# Mutations in a nanobody against Thermoplasmatales Hsp20

The nanobody covered a patch of the heat shock protein Hsp20 from Thermoplasmatales made of β-strands and their adjoining loops, where hydrophobic side chains lay beside charged ones. All structures and outcomes described here were predicted computationally, and none was tested in the laboratory.

Target sequence: MYRPLKFYSNEFIKNINDRAQEIISFLYPPMTMYQENGYIYIDLDMPGFKKDNISVTLEKSYVVINASREINKGGTVFENQRPSKVFKRIQLPGEPDKNADVSAKYEDGVLHLSIPAKDVKSIKVE

Starting nanobody: QVQLVESGGGLVQVGGSLRLSCVVSGSGLFLGPIGWYRQAPGKRREMVADINLFGSTKYAGSVKGRFTISRDNAKKTSYLQMNNVKPEDTGVYYCRLRAFEDYWGQGTQVTVSS

Structure prediction before any mutation:
């Protein structure tokens, strides 16, 4: 029996949307995080955003990437898989240097971040 | 808690200059677009200048060439340099940070006298 969406509770619909957003933020945008020469580097594939709509927040031990855009609404849309928003929380492998000066660059649809963090410890296997 | 605090407002003569500051306080570093807006009595709040986290700027036509927005991310501060001010520049100036949410300052009064 087919049921319109309005027969489901608002809380049930909200819970499905919340879980979908968690999955999307884990997979999107794709990123690489690595450490080199006392810096943590993060590269995120975020094509199609304007620089004016990108923000980066550095907290004690994590980085949050936030961005938004409007997806084209001209004509008849038959399918859209392009997210209009980025919200990604990235746990850093250690705390950044005090008063870290985050450097950011957005080129070719890639957001490049560098975060000074000289005291990030490596783990040795014996 | 993110708080924005404007300063540097006051009385300035027509043709003069004034520098406004907006300090972003909080435990984190917030790198988002910062804008300056103004509201004259009886009018709607309007965008004056905006600067994104990469340093690119936008200006309202009425202030282009006279005002300059800048930012110093290490100091968590945005500046609005107002040169050659006109009576129509009178109003309350607010800074705005677009991060997780929109954050607004309390405003600083600028009054241009003849």
């Amino acid at each position: 029996m087919y049921r319109p969406l309005k027969f489901y509770s608002n809380e049930f619909i909200k819970n499905i949307n919340d879980r979908a957003q968690e999955i999307i933020s884990f997979l999107y945008p794709p990123m690489t995080m690595y450490q080199e020469n006392g810096y943590i580097y993060i590269d995120l594939d975020m094509p199609g955003f304007k620089k004016d709509n990108i923000s980066v927040t550095l907290e004690k031990s994590y980085v949050v990437i936030n961005a938004s855009r409007e997806i084209n609404k001209g004509g008849t849309v038959f399918e859209n898989q392009r997210p209009s928003k980025v919200f990604k929380r990235i746990q850093l492998p250690g705390e950044p240097d005090k008063n870290a000066d985050v450097s950011a660059k957005y080129e070719d649809g890639v957001l490049h971040l560098s975060i000074p963090a000289k005291d990030v410890k490596s783990i040795k296997v014996e | 808690q993110v708080q924005l605090v404007e300063s540097g407002g006051g009385l300035v003569q027509v043709g003069g200059s004034l520098r406004l500051s907006c300090v972003v306080s909080g435990s984190g570093l917030f790198l988002g677009p910062i804008g300056w807006y103004r509201q004259a009595p009886g009018k709607r709040r309007e965008m004056v200048a905006d600067i994104n986290l990469f340093g690119s700027t936008k200006y309202a036509g009425s202030v282009k060439g006279r005002f300059t927005i800048s930012r110093d991310n290490a100091k968590k501060t945005s500046y609005l340099q107002m040169n050659n001010v006109k009576p129509e520049d009178t109003g309350v100036y607010y800074c705005r940070l677009r991060a997780f949410e929109d954050y607004w300052g309390q405003g600083t009064q600028v009054t241009v006298s003849s």

Residues are numbered sequentially along each chain, not by an antibody scheme. At the start, the binder's CDR1 made backbone hydrogen bonds to target Val56 and Leu58. CDR2 lay against the target's Lys51 to Ser55 stretch and reached across to Tyr106, while CDR3 touched target Phe87.

## Design 1: Phe54 to Leu

Phe54, in the binder's CDR2, sat among target Lys51, Ile54, Ala104, Lys105, Tyr106 and Leu111. Replacing it with leucine decreased predicted affinity sharply. The binder could no longer be placed reliably, perhaps because the smaller side chain left this largely hydrophobic pocket underfilled.

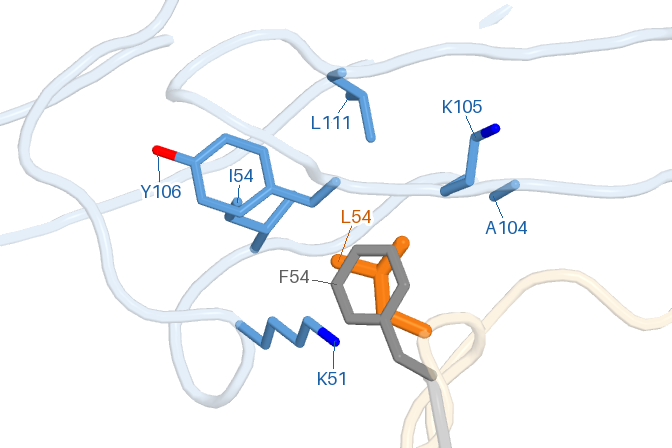
Phe54 to Leu, with the old side chain gray, the new one orange, and target residues including Lys51, Ile54 and Tyr106 blue. The close-ups each come from a single predicted structure, whose polar contacts are dashed; only those that persist from model to model count as bonds in the text.

## Design 2: Gly32 to Pro

Gly32 in CDR1 only grazed target Ile54 and Ser55. With proline there, the design was predicted to bind much more weakly, and its position on the target was uncertain. Proline's constrained backbone may have distorted the loop beside its hydrogen bonds to the target strand.

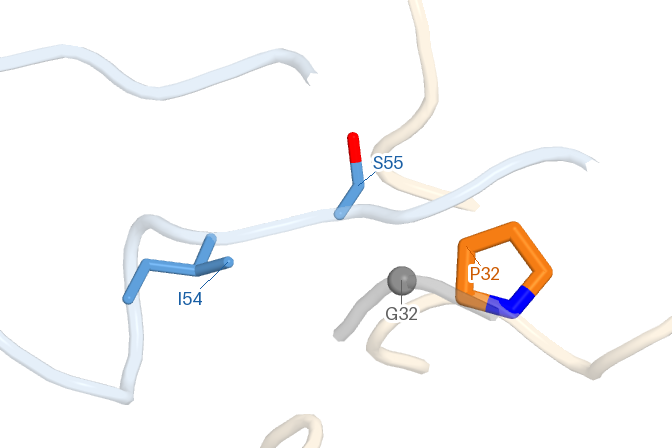
Gly32 to Pro, laid onto the parent's pose beside target Ile54 and Ser55.

## Design 3: Gly28 to Asp

Gly28, also in CDR1, lay just within reach of target Leu58 and Glu59. Aspartate caused a large decrease in predicted affinity. No dependable complex emerged, so repulsion from Glu59 and the loss of glycine's flexibility were only possible explanations.

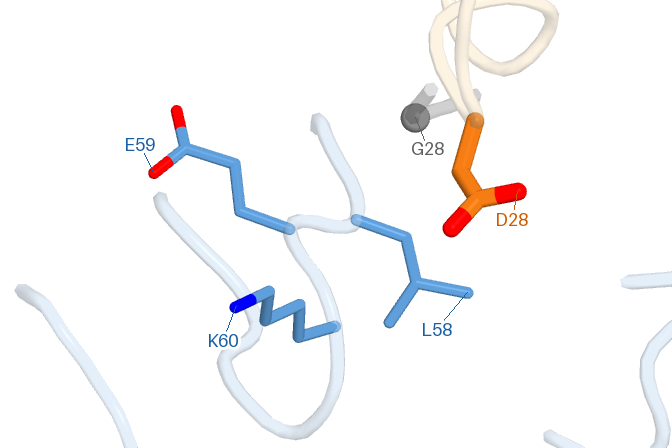
Gly28 to Asp near target Leu58, Glu59 and Lys60.

## Design 4: Ser56 to Asp

Ser56 in CDR2 had no consistent contact with the target. Changing it to aspartate increased predicted affinity. Asp56 formed a salt bridge with target Lys51, while binder Asn52 lost its contact with that lysine. The new charge pair probably outweighed the loss, and this design became the parent sequence.

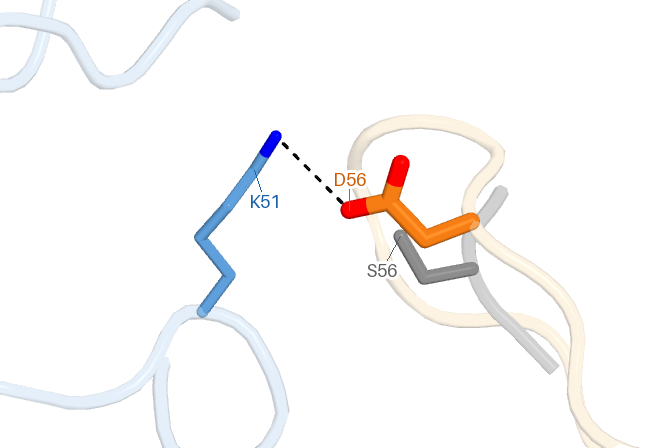
Ser56 to Asp beside target Lys51.

## Design 5: Phe54 to Trp

Tryptophan put a larger ring in the pocket that binder Phe54 occupied between target Lys51, Ile54 and Tyr106. Predicted affinity fell steeply. Trp54 kept most pocket contacts and hydrogen-bonded to the backbone of target Ala104, and binder Arg98 gained a hydrogen bond to the backbone of target Asp52. However, the ring no longer touched target Lys105, binder Leu53 lost contact with Ala104, and the Asp56 salt bridge disappeared. The extra bulk probably displaced neighbouring parts of CDR2.

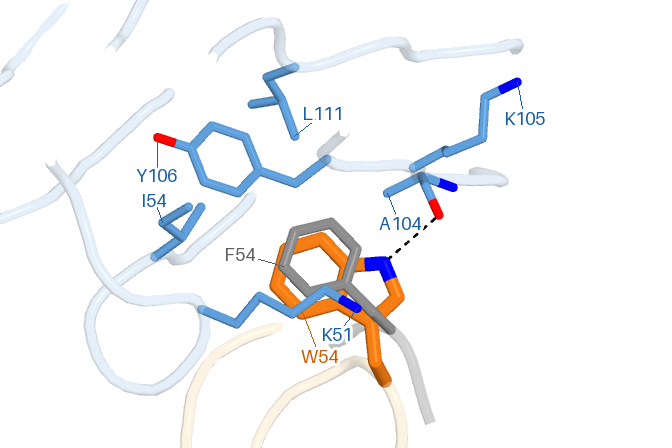
Phe54 to Trp among target Lys51, Ile54, Ala104, Lys105, Tyr106 and Leu111.

## Design 6: Leu31 to Asn

Leu31 in CDR1 shared a backbone hydrogen bond with target Val56 and rested against both Val56 and Val102. The asparagine design was predicted to bind far more weakly than the parent sequence. It had no well-defined placement, plausibly because a polar amide is a poor partner for valine side chains.

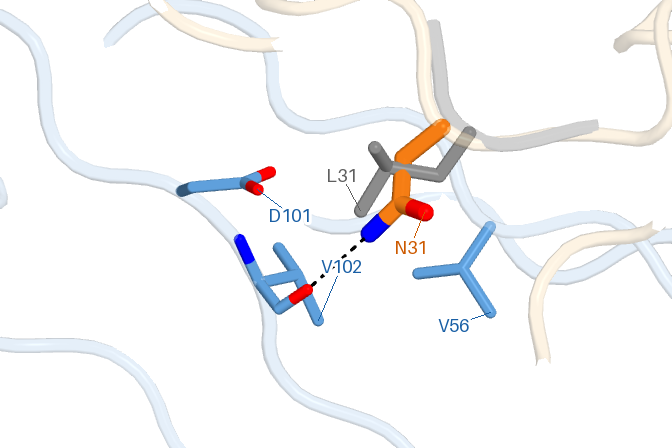
Leu31 to Asn near target Val56, Asp101 and Val102.

## Design 7: Asp56 to Trp

This mutation exchanged binder Asp56, the salt-bridge partner of target Lys51, for a large aromatic residue. Predicted affinity decreased greatly, and the binding geometry became uncertain. Tryptophan could not supply the charge pair and may also have crowded the loop.

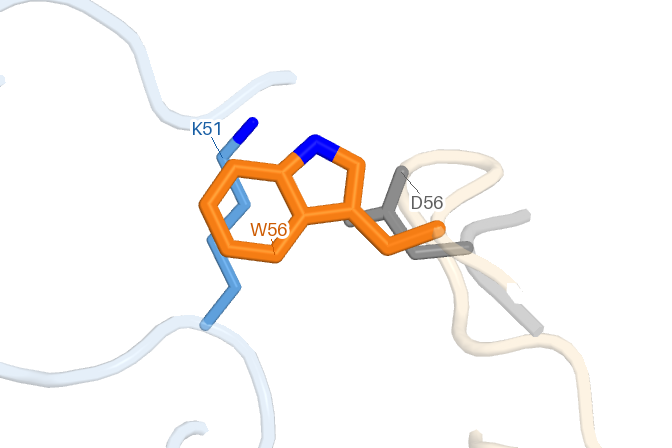
Asp56 to Trp beside target Lys51.

## Design 8: Phe100 to Pro

In the parent sequence, Phe100 of CDR3 made only glancing contact with target Asn66. With proline in its place, the nanobody was predicted to bind more tightly. Pro100 settled against Asn66, suggesting that the compact ring fitted more closely or steadied the loop. The new parent sequence carried both Asp56 and Pro100.

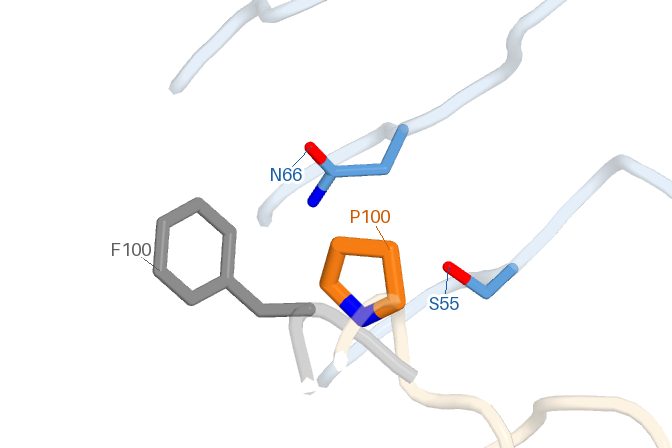
Phe100 to Pro near target Ser55 and Asn66.

## Design 9: Phe54 to Leu

Leucine again replaced binder Phe54, whose pocket contacts were unchanged, this time alongside Asp56 and Pro100. The result was a large decrease in predicted affinity. Leu54 still touched target Lys51, Ala104, Lys105 and Tyr106 but missed Ile54 and Leu111, and binder Leu53 traded target Ser55 for Val56. The phenyl ring was apparently needed to reach the pocket's aliphatic residues.

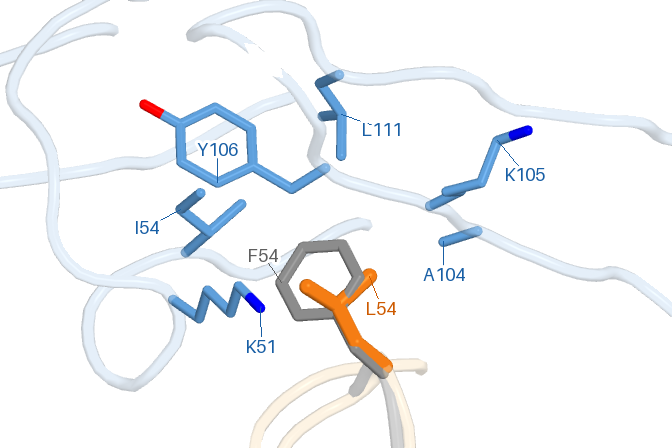
Phe54 to Leu among target Lys51, Ile54, Ala104, Lys105, Tyr106 and Leu111.

## Design 10: Leu31 to Arg

Arginine brought a long, charged side chain to where binder Leu31 met target Val56 and Val102. This design was predicted to bind much more weakly. The backbone hydrogen bond survived, but packing against both valines was gone. Binder Leu29 also lost Val102, and Leu53 shifted from target Ser55 to Val56. Together with the asparagine result, this suggested that backbone pairing needed hydrophobic support here.

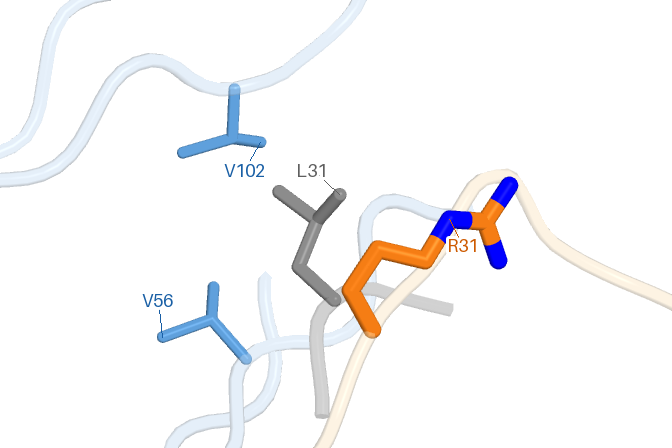
Leu31 to Arg beside target Val56 and Val102.

## Design 11: Gly28 to Arg

Binder Gly28, which skimmed target Leu58 and Glu59, was given a positively charged side chain. Predicted affinity decreased. Yet Arg28 lay against target Thr57 and formed a salt bridge with Glu59, and binder Asn52 regained contact with target Lys51. These added contacts did not explain the outcome.

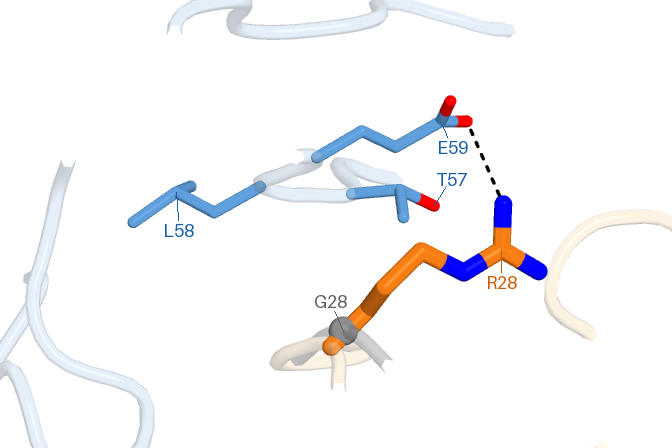
Gly28 to Arg near target Thr57, Leu58 and Glu59.

## Design 12: Gly28 to Met

Flexible, uncharged methionine replaced the same glycine beside target Leu58 and Glu59. The design was predicted to bind more weakly than the parent sequence. Met28 merely brushed Leu58, so it probably offered little in return for glycine's backbone freedom.

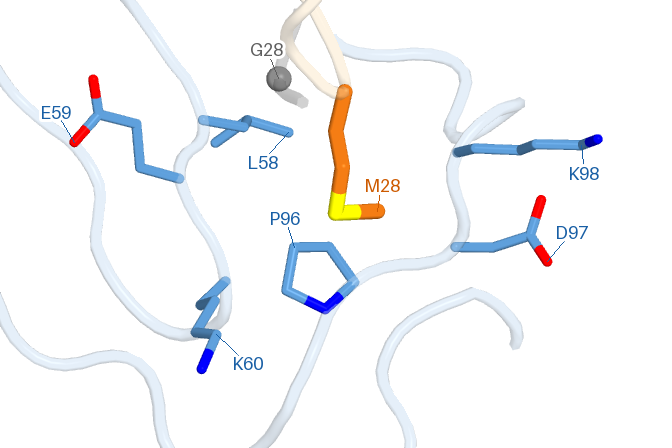
Gly28 to Met, with target Leu58 to Lys60 and Pro96 to Lys98.

## Design 13: Gly28 to Ile

Isoleucine placed a β-branched side chain at binder Gly28, on the fringe of target Leu58 and Glu59. A decrease in predicted affinity followed. Ile28 contacted target Thr57 and Glu59, while binder Pro33 lost contact with target Asp52. Since acidic, basic and hydrophobic replacements all did worse, the loop may have depended on a conformation that glycine adopts most easily.

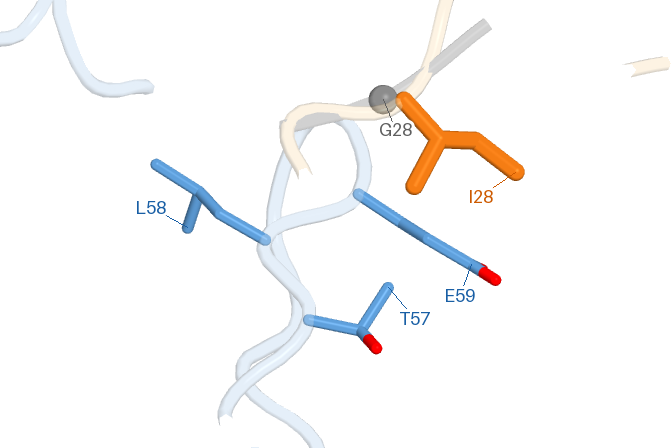
Gly28 to Ile near target Thr57, Leu58 and Glu59.

## Design 14: Asp56 to Pro

Proline took the place of binder Asp56, which paired with target Lys51. Predicted affinity dropped far below that of the parent sequence, and no reliable arrangement was found. Besides removing the charge, proline may have bent CDR2 unfavorably.

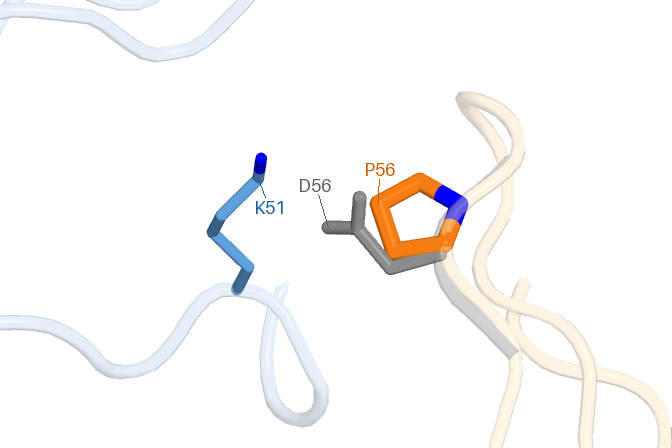
Asp56 to Pro, laid onto the parent's pose beside target Lys51.

## Design 15: Asn52 to Gln

The binder's Asn52, in CDR2, lay against the target's Asp52 and hydrogen-bonded to it. Lengthening it to glutamine decreased predicted affinity greatly. The complex was too uncertain to interpret, but the extra methylene may have pushed the amide out of hydrogen-bonding position.

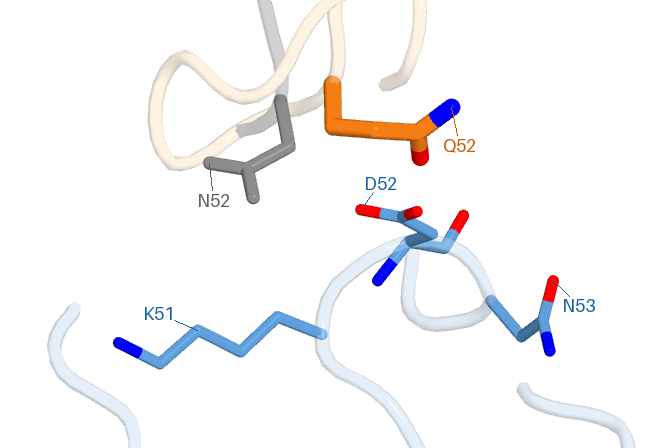
Asn52 to Gln near target Lys51, Asp52 and Asn53.

## Design 16: Asp56 to Asn

Asparagine offered a neutral counterpart of similar shape to binder Asp56, opposite target Lys51. The design was predicted to bind far more weakly and could not be positioned with confidence. This pointed to the negative charge as the useful feature, although it did not explain why the original serine, also neutral, had allowed a defined complex.

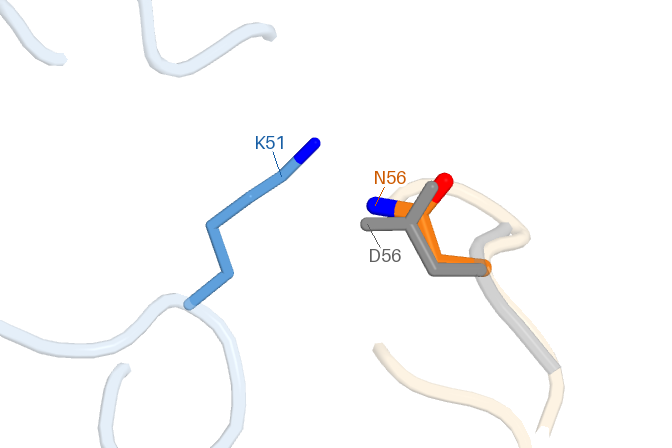
Asp56 to Asn, laid onto the parent's pose beside target Lys51.

## The resulting nanobody

The best was Design 8, which combined Ser56 to Asp with Phe100 to Pro. It was predicted to bind much more tightly than the starting nanobody, and its interface was modelled with confidence.

Final sequence: QVQLVESGGGLVQVGGSLRLSCVVSGSGLFLGPIGWYRQAPGKRREMVADINLFGDTKYAGSVKGRFTISRDNAKKTSYLQMNNVKPEDTGVYYCRLRAPEDYWGQGTQVTVSS

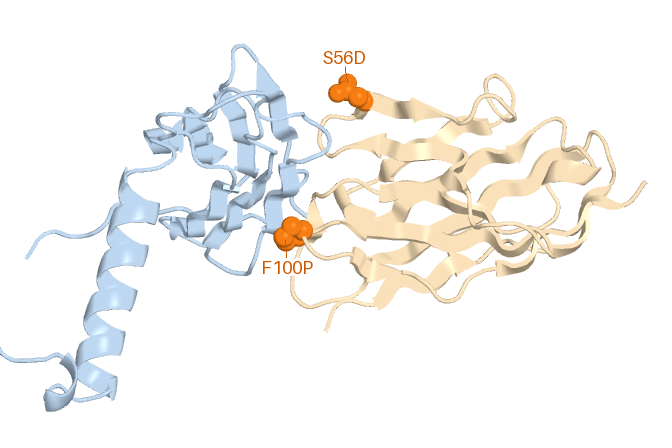
The final complex, with the target pale blue, the binder pale orange, and binder Asp56 and Pro100 as orange spheres.

## What this target wants from a binder

The predictions favored backbone pairing supported by closely fitted hydrophobic side chains. Binder Leu29 and Leu31 hydrogen-bonded to the target strand at Leu58 and Val56 while covering Val102. Binder Phe54 suited the pocket lined by target Ile54, Tyr106 and Leu111, where leucine seemed too small and tryptophan too large.

At the target's charged loop, they favored complementary partners: an aspartate at binder position 56 for target Lys51, and the short amide of binder Asn52 for target Asp52, which also formed a salt bridge with binder Lys58. In CDR3, proline was preferred to phenylalanine at position 100, beside target Asn66.

The predictions argued against polar or charged residues at binder position 31, removing the charge at 56, lengthening Asn52, placing proline at 32, and every tested replacement of Gly28. Added contacts alone were a poor guide, since Arg28 and Trp54 each made a new polar interaction while predicted affinity decreased.